# Side-chain swaps in a nanobody against a VOC domain-containing protein

The target was a VOC domain-containing protein: MEKLIHSILAVFPTPNIEETAKYYNEVMGFRMVKYLDVKEPHICLYRDRVEIILTKANSEKIYTNRELYGYGEDSYFITDNQEALQNEFISKGAKIVRPLHITDYNNLEFVLEDIDGRWIAFGMKQK

The starting nanobody, numbered sequentially along its chain: QVQLVESGGGPVEAGGSLRLSCAASGRTDEIAFMAWFRQAPGKEREFLSVLFWNGKQLSIADSVKGRFTMSRDPAKITVYLQMNGLKPEDTAVYYCAAQLVNGNNPDSSRYGKLDWGQGTQVTVSS

Backbone model:
Amino acid sequence: MEKLIHSILAVFPTPNIEETAKYYNEVMGFRMVKYLDVKEPHICLYRDRVEIILTKANSEKIYTNRELYGYGEDSYFITDNQEALQNEFISKGAKIVRPLHITDYNNLEFVLEDIDGRWIAFGMKQK
Amino acid sequence: QVQLVESGGGPVEAGGSLRLSCAASGRTDEIAFMAWFRQAPGKEREFLSVLFWNGKQLSIADSVKGRFTMSRDPAKITVYLQMNGLKPEDTAVYYCAAQLVNGNNPDSSRYGKLDWGQGTQVTVSS
Repeated sequence: MEKLIHSILAVFPTPNIEETAKYYNEVMGFRMVKYLDVKEPHICLYRDRVEIILTKANSEKIYTNRELYGYGEDSYFITDNQEALQNEFISKGAKIVRPLHITDYNNLEFVLEDIDGRWIAFGMKQK
Repeated sequence: QVQLVESGGGPVEAGGSLRLSCAASGRTDEIAFMAWFRQAPGKEREFLSVLFWNGKQLSIADSVKGRFTMSRDPAKITVYLQMNGLKPEDTAVYYCAAQLVNGNNPDSSRYGKLDWGQGTQVTVSS
């Protein structure tokens, strides 16, 4: 069967796209490309095969899945280098809200909280 | 804020051992983890180890795994870095750091910044 969906990227609204981009660059090692002189200003973030688009929110507060629905992370990034990545993020000042652990559905993962309060998981199913 | 005081550094011969201590005071009931870093002259600060306080998860950097270990005093807010098989390239200022579980940061800095100790010098002679 022909593959018709090639990939997905995240669109993260934020109160301040430059401030959030700086956090993602300095703490999580994303490179940024700014599109500020356009109809809808935004910043694209890149690391490995991951792209995030930061857009201006119409709110000072980002409401998370935990706040609105009582559970869940706001994004899940796939990695099989979880320990090294956690240690890198710690060295850059990341807020680790759940240290590396094995979940009851057999993922090895950790969770950080970003500058806007999003819970972002990094992990993979154990084989 | 948490205040951190490192101790136990000093000169040591190659192959020797040292045990560093880091005592925490202040807002110690809010500590999420404590960590050890080092900075050699002319180099960037290097992550060595982290101990998460409530779950006791421990991670040690590959560069020192097998030679260094981290532990805590169960009765005090104190962490240790046991350093064995020391080499001249281990010469550095060693720093203790802590992150608080404070999710309600009132300032523009909303991500978890580390509180740092003053550092303790370790000098390994050949």

All structures and binding outcomes here are computer predictions, not measurements.

## 1. Asn105→Leu

Following Asn105→Leu in the binder's CDR3, predicted binding was reduced. The asparagine had no stable contact with the target, yet the leucine variant could not be placed confidently, so the contacts offered no explanation. The starting sequence remained the working design.

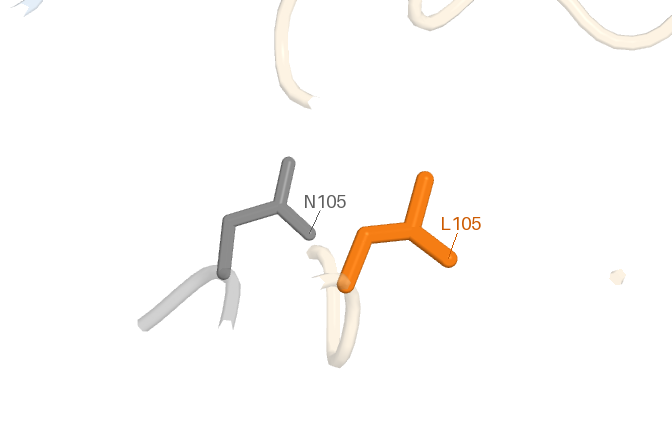
Asn105→Leu, with the old side chain in gray and the new in orange; target residues, blue in these close-ups, are too distant to appear. In every panel, a dashed line is a polar contact in that particular model; the text follows the consensus of the predictions, so the two can differ.

## 2. Gln57→Leu

Here was the deal with the Gln57→Leu candidate: it was predicted to bind far worse. Gln57, in CDR2, had rested against the target's Pro99, and with leucine no reliable complex emerged. Perhaps this spot needed glutamine's polar tip or unbranched reach. Gln57 stayed.

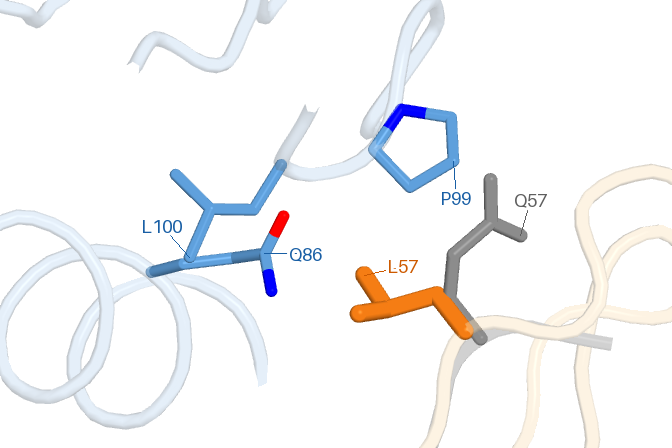
Gln57→Leu beside the target's Gln86, Pro99 and Leu100.

## 3. Arg110→Tyr

When Arg110→Tyr was introduced in CDR3, the modelled complex was about as tight as before. Arginine had only grazed the target's Ile115, and tyrosine found no lasting partner, so there was apparently little to lose or gain. The swap was not kept.

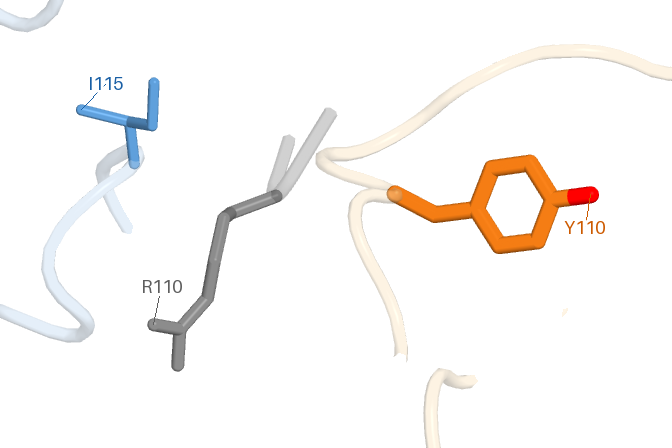
Arg110→Tyr near the target's Ile115.

## 4. Val50→Phe, Phe52→Gln and Lys113→Thr

With Val50→Phe, Phe52→Gln and Lys113→Thr, the computed verdict was severe impairment. In CDR2, Val50 had touched the target's Ile90, while Phe52 covered Gln86, Ile90, Ile96 and Pro99. Lys113, in CDR3, had merely brushed the target's Gly93.

The candidate had no dependable pose and was dropped. Crowding that largely hydrophobic patch or removing its aromatic cover could have hurt, but no single swap could be blamed.

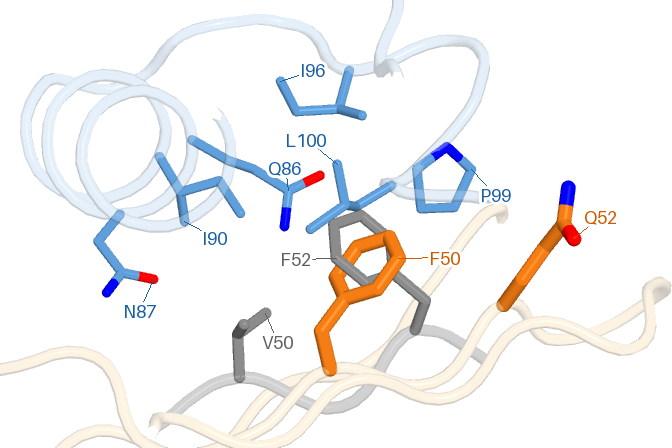
Val50→Phe and Phe52→Gln around the target's Gln86, Ile90, Ile96 and Pro99.

## 5. Leu114→Tyr

Once Leu114→Tyr was introduced in CDR3, the predicted interaction strengthened greatly. Leucine had hardly reached the target's Ile90. Tyrosine lay against Ile90, Gly93 and Ala94, where a target helix gives way to a loop, and hydrogen-bonded to the backbone of Ile90 and Ala94. A flat ring with a hydroxyl seemed well suited to this exposed backbone.

The binder's Phe33, Phe37 and Phe47 also gained packing on the target's Ile96, Ile90 and Ser91, respectively, although binder Gln99 lost its bond to the target's Ala94 backbone. This became the working design.

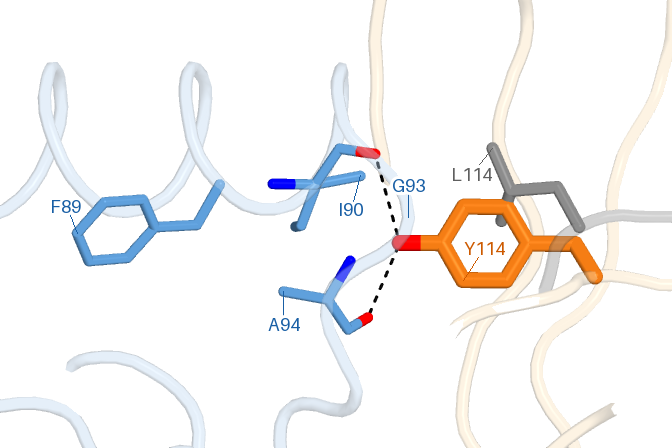
Leu114→Tyr with the target's Phe89, Ile90, Gly93 and Ala94.

## 6. Asn105→Leu

Asn105→Leu, now alongside Tyr114, likely left complex formation about the same. Neither side chain engaged the target steadily, which fitted the neutral prediction. Asn105 was retained.

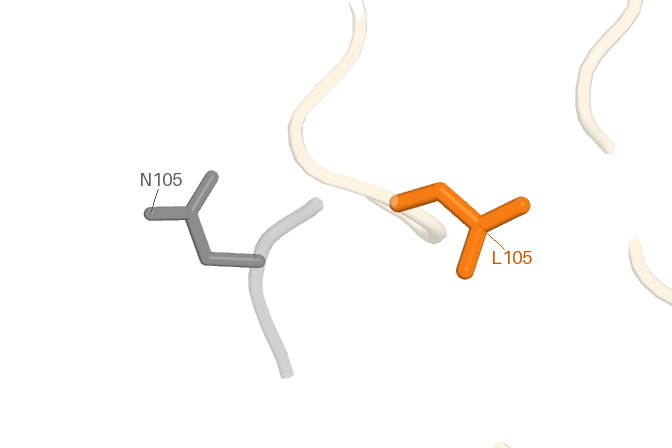
Asn105→Leu, with the old binder laid onto the new pose and no target residue near enough to draw.

## 7. Phe52→Leu, Val101→Ile and Arg110→Glu

Following Phe52→Leu, Val101→Ile and Arg110→Glu, predicted binding fell sharply. Phe52 had spanned the target's Gln86, Ile90, Ile96 and Pro99. In CDR3, Val101's backbone had hydrogen-bonded to the target's Lys95, and Arg110 had skimmed the target's Lys95 and Glu113.

No convincing pose was found, and the swaps were discarded. Losing the Phe52 ring was a suspect shared with candidate 4, though neither candidate isolated it.

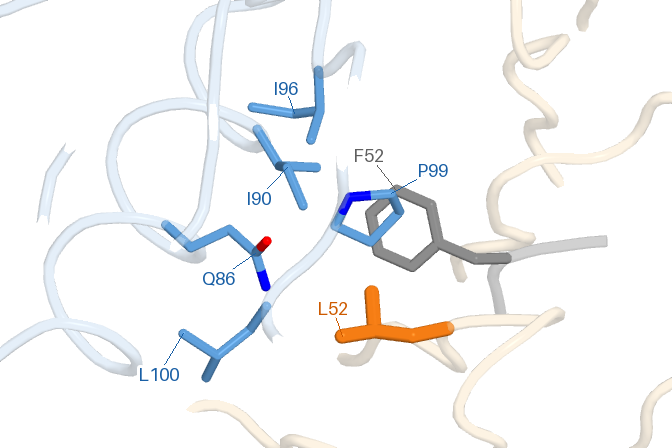
Phe52→Leu facing the target's Gln86, Ile90, Ile96 and Pro99.

## 8. Phe33→Tyr

The Phe33→Tyr candidate was predicted to bind worse. Phe33, in CDR1, had nestled against the target's Ile90 and Ile96. Tyrosine kept Ile96 and hydrogen-bonded to the backbone of Ala94 and Ile96, but let go of Ile90. The binder's Gln99 also lost its own bond to the Ile96 backbone, so the added hydroxyl may have displaced a partner while spoiling hydrophobic packing. Phe33 stayed.

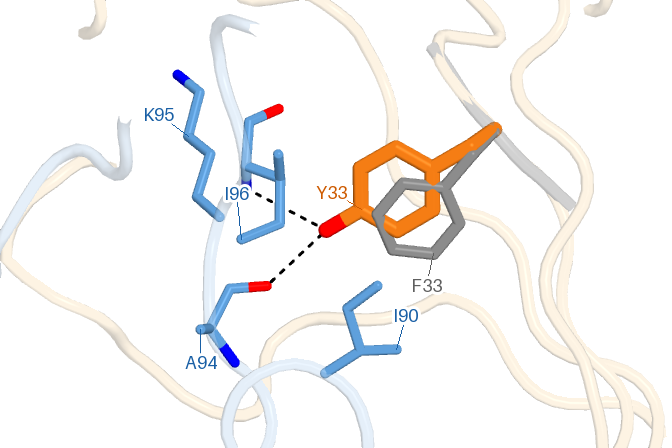
Phe33→Tyr among the target's Ile90, Ala94, Lys95 and Ile96.

## 9. Pro106→Lys, Asp107→Thr and Tyr111→Leu

When Pro106→Lys, Asp107→Thr and Tyr111→Leu were introduced in CDR3, the modelled complex was tighter. Tyr111 had leaned on the target's Ile115, whereas leucine settled on Lys92. Pro106 and Asp107 had lacked stable contacts; Lys106 just reached the target's Ile115, and Thr107 remained free.

The binder's Gly103 gained a backbone hydrogen bond to the target's Lys95, while binder Asn105 packed on Lys95 and bonded to the target's Glu113 backbone. Binder Phe37 slipped off Ile90. The loop appeared to have reseated, with credit belonging to the set, and all three swaps entered the working design.

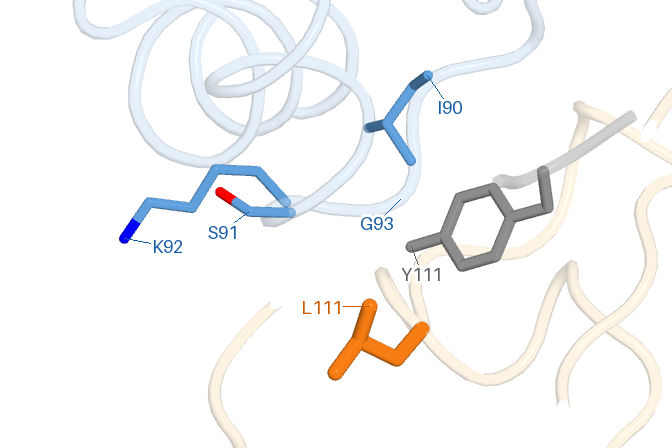
Tyr111→Leu near the target's Ser91, Lys92 and Gly93, with the old binder laid onto the new pose.

## 10. Ser59→Leu

With Ser59→Leu in CDR2, the computed verdict was a large impairment. Serine had hydrogen-bonded to Glu83 and Asn87 on a target helix. Leucine's bulkier side chain could make no such bonds, plausibly explaining why no trustworthy pose was found. Ser59 stayed.

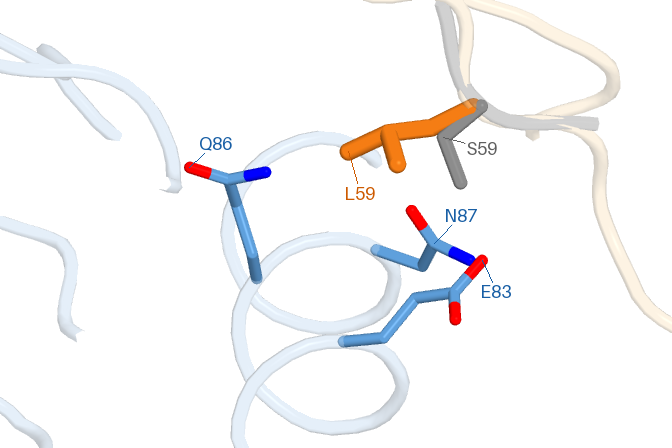
Ser59→Leu opposite the target's Glu83, Gln86 and Asn87.

## 11. Gln99→Glu, Val101→Glu and Arg110→Met

Once Gln99→Glu, Val101→Glu and Arg110→Met were introduced in CDR3, the predicted interaction weakened. Glu99 kept glutamine's packing on the target's Lys95 but lost its bond to the Ile96 backbone, perhaps because a carboxylate cannot donate a hydrogen bond. Glu101 bonded to Lys95 through its backbone, where valine had made only glancing contact.

Arg110 had by now been lying on the target's Glu26, Val27 and Lys92, close to that lysine's positive charge. Methionine removed the like-charge pairing and touched the target's Tyr23 and Val27. The individual effects could not be separated, and none of the swaps was kept.

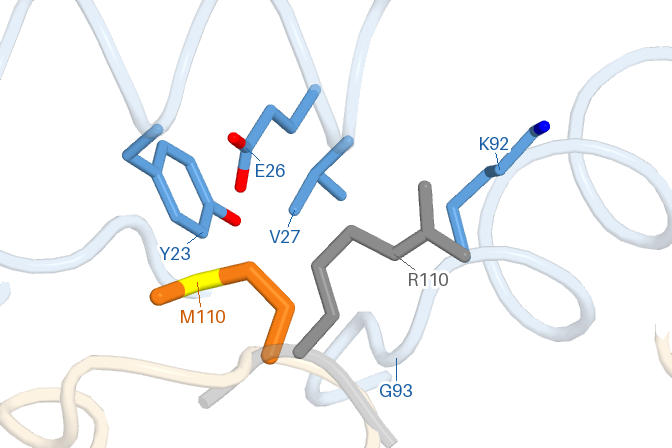
Arg110→Met with the target's Tyr23, Glu26, Val27 and Lys92.

## 12. Asn105→Leu

Asn105→Leu, made in the revised CDR3, likely disfavored complex formation. Asparagine now packed on the target's Lys95 and hydrogen-bonded to the backbone of its Glu113 and Asp114. Leucine touched Lys95 and Glu113 without those bonds. Binder Phe37 regained Ile90, but Arg110 left the target's Val27 and Lys92.

Unlike in candidate 6, the amide apparently had a job to do, and Asn105 stayed.

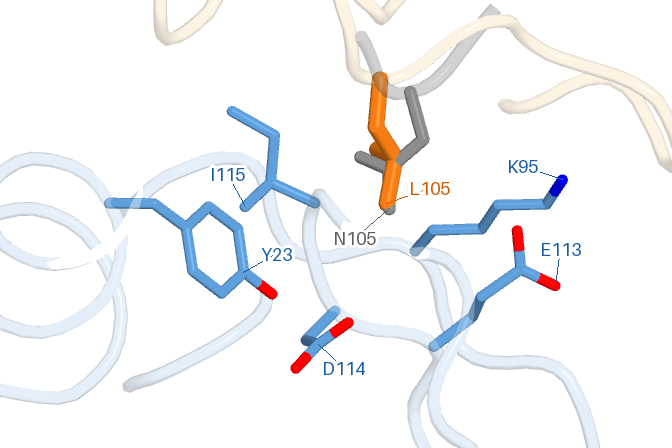
Asn105→Leu beside the target's Lys95, Glu113 and Asp114.

## 13. Gln99→Arg

Following Gln99→Arg, predicted binding was reduced. Arginine still lay along the target's Lys95, but bonded to the backbone of Gly93 instead of Ile96. The binder's Phe33 also lost Ile96, and its Arg110 lost Glu26 and Val27. Together with the glutamate in candidate 11, this suggested that the Ile96 bond mattered, so Gln99 remained.

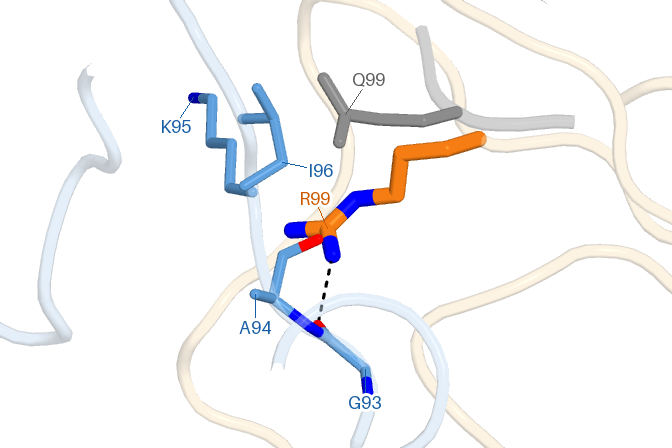
Gln99→Arg along the target's Gly93, Ala94, Lys95 and Ile96.

## 14. Ser59→Gly

The story with Ser59→Gly was much poorer predicted binding. Glycine lost the hydrogen bonds to the target's Glu83 and Asn87 and scarcely met Asn87, while binder Arg110 came off Val27. Since both a larger and a smaller replacement fared badly, the missing hydroxyl was the likeliest common cause. Ser59 was kept.

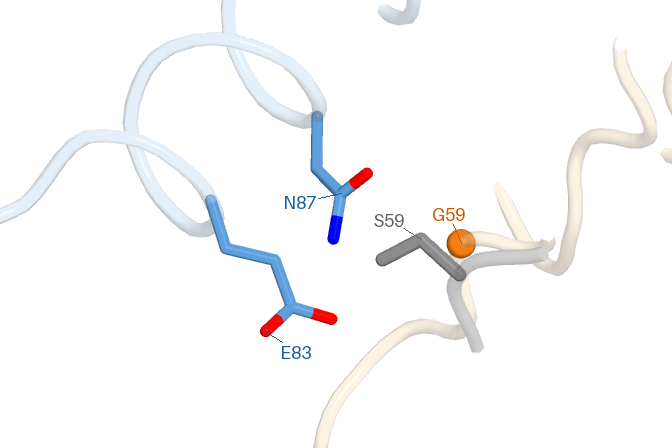
Ser59→Gly across from the target's Glu83 and Asn87.

## 15. Ser108→Asp, Arg110→Tyr and Leu111→Asn

When Ser108→Asp, Arg110→Tyr and Leu111→Asn were introduced in CDR3, the modelled complex was essentially no tighter or weaker. Tyr110 spread over the target's Tyr23, Val27, Gly93 and Ile115, without arginine's charge next to Lys92. Asp108 brushed the target's Lys22, where serine had no steady partner, and Asn111 only grazed Lys92, which leucine had packed against.

The binder's Gly103 and Asn105 lost their contacts with Lys95, and Asn105 its bond to the target's Glu113. Gains and losses may have cancelled, and the working design was unchanged.

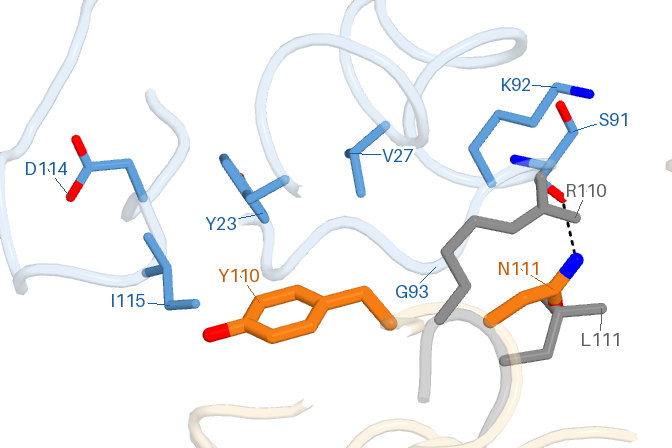
Arg110→Tyr and Leu111→Asn near the target's Tyr23, Val27, Lys92, Gly93 and Ile115.

## 16. Tyr114→Arg

With Tyr114→Arg, the computed verdict was a steep decline in binding. Arginine preserved the packing on the target's Ile90 and Gly93 and the bond to the Ile90 backbone, but lost Ala94 entirely. Binder Phe33 left Ile96, and Asn105 lost its bonds to the target's Glu113 and Asp114. Neither arginine nor the original leucine engaged Ala94, suggesting that tyrosine's ring and hydroxyl fitted this site particularly well. Tyr114 stayed.

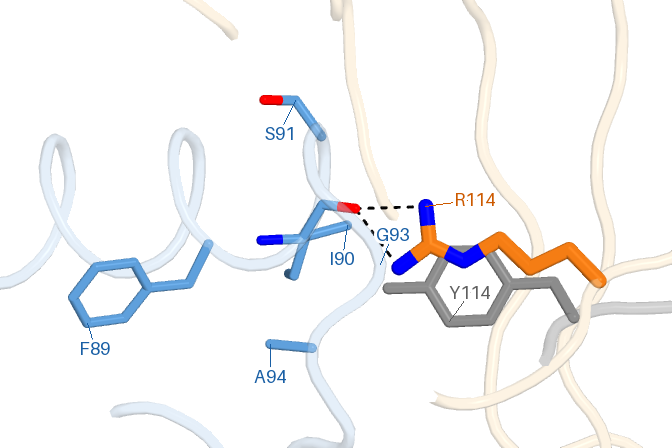
Tyr114→Arg against the target's Ile90, Gly93 and Ala94.

## 17. Arg110→Tyr

Once Arg110→Tyr was introduced on its own, the predicted interaction strengthened. Tyrosine kept arginine's packing on the target's Glu26 and Val27, added Tyr23 and hydrogen-bonded to its backbone, and removed the positive charge beside Lys92. Binder Phe37 regained Ile90 and Leu111 reached Gly93, though Asn105 lost its bond to the target's Glu113.

The same swap had been neutral in candidate 3, probably because position 110 did not yet reach this helix. In candidate 15, its companion swaps seem to have offset the benefit. This became the working design.

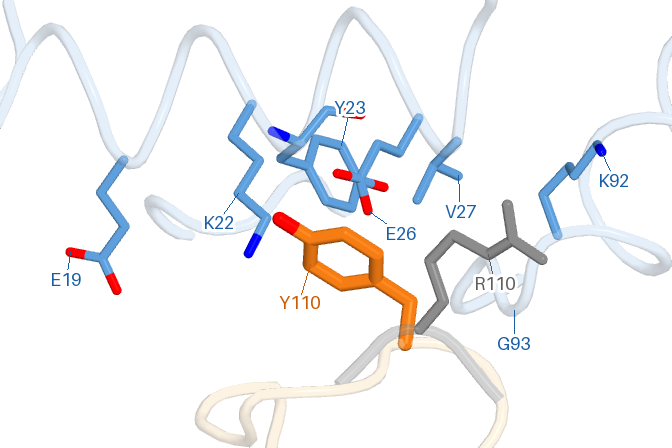
Arg110→Tyr with the target's Tyr23, Glu26, Val27 and Lys92.

## The final design

Candidate 17 was the best overall, carrying Pro106→Lys, Asp107→Thr, Arg110→Tyr, Tyr111→Leu and Leu114→Tyr. It was predicted to bind far better than the starting nanobody, with a confidently modelled interface.

Its sequence: QVQLVESGGGPVEAGGSLRLSCAASGRTDEIAFMAWFRQAPGKEREFLSVLFWNGKQLSIADSVKGRFTMSRDPAKITVYLQMNGLKPEDTAVYYCAAQLVNGNNKTSSYLGKYDWGQGTQVTVSS

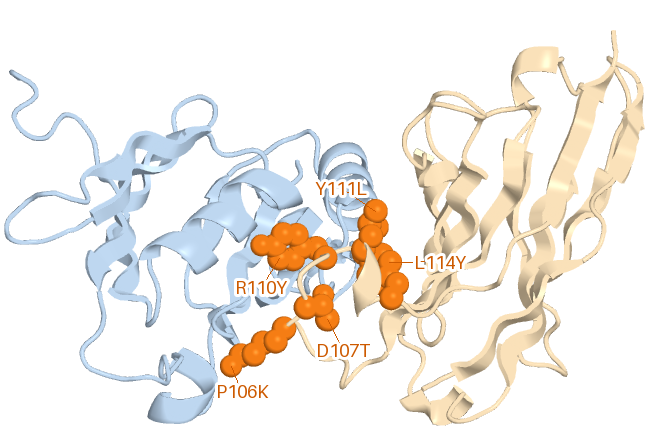
The final complex, with the target in pale blue, the binder in pale orange and the swapped side chains as orange spheres.

## What this target wants

The predictions favored hydrophobic cover around the target's Ile90, supplied by the binder's Phe33, Val50 and Phe52 and framework residues Phe37 and Phe47. Tyrosine was favored where a ring could pack while bonding to target backbone: binder position 114 at Ile90 and Ala94, and, after the other CDR3 swaps, position 110 at Tyr23, with Leu111 nearby on Lys92.

They also favored specific polar partners on the binder: Ser59's hydroxyl for the target's Glu83 and Asn87, Gln99's amide for the Ile96 backbone, and Asn105's amide for the Asp114 backbone. Gln57 sat on the target's Pro99, and the backbone of binder Val101 and Gly103 held Lys95.

The predictions argued against leucine at binder positions 57, 59 or 105, glycine at 59, an added hydroxyl at 33, and arginine at 99 or 114. Replacing Phe52 and placing glutamate at 99 also looked risky, though both were tried only alongside other swaps.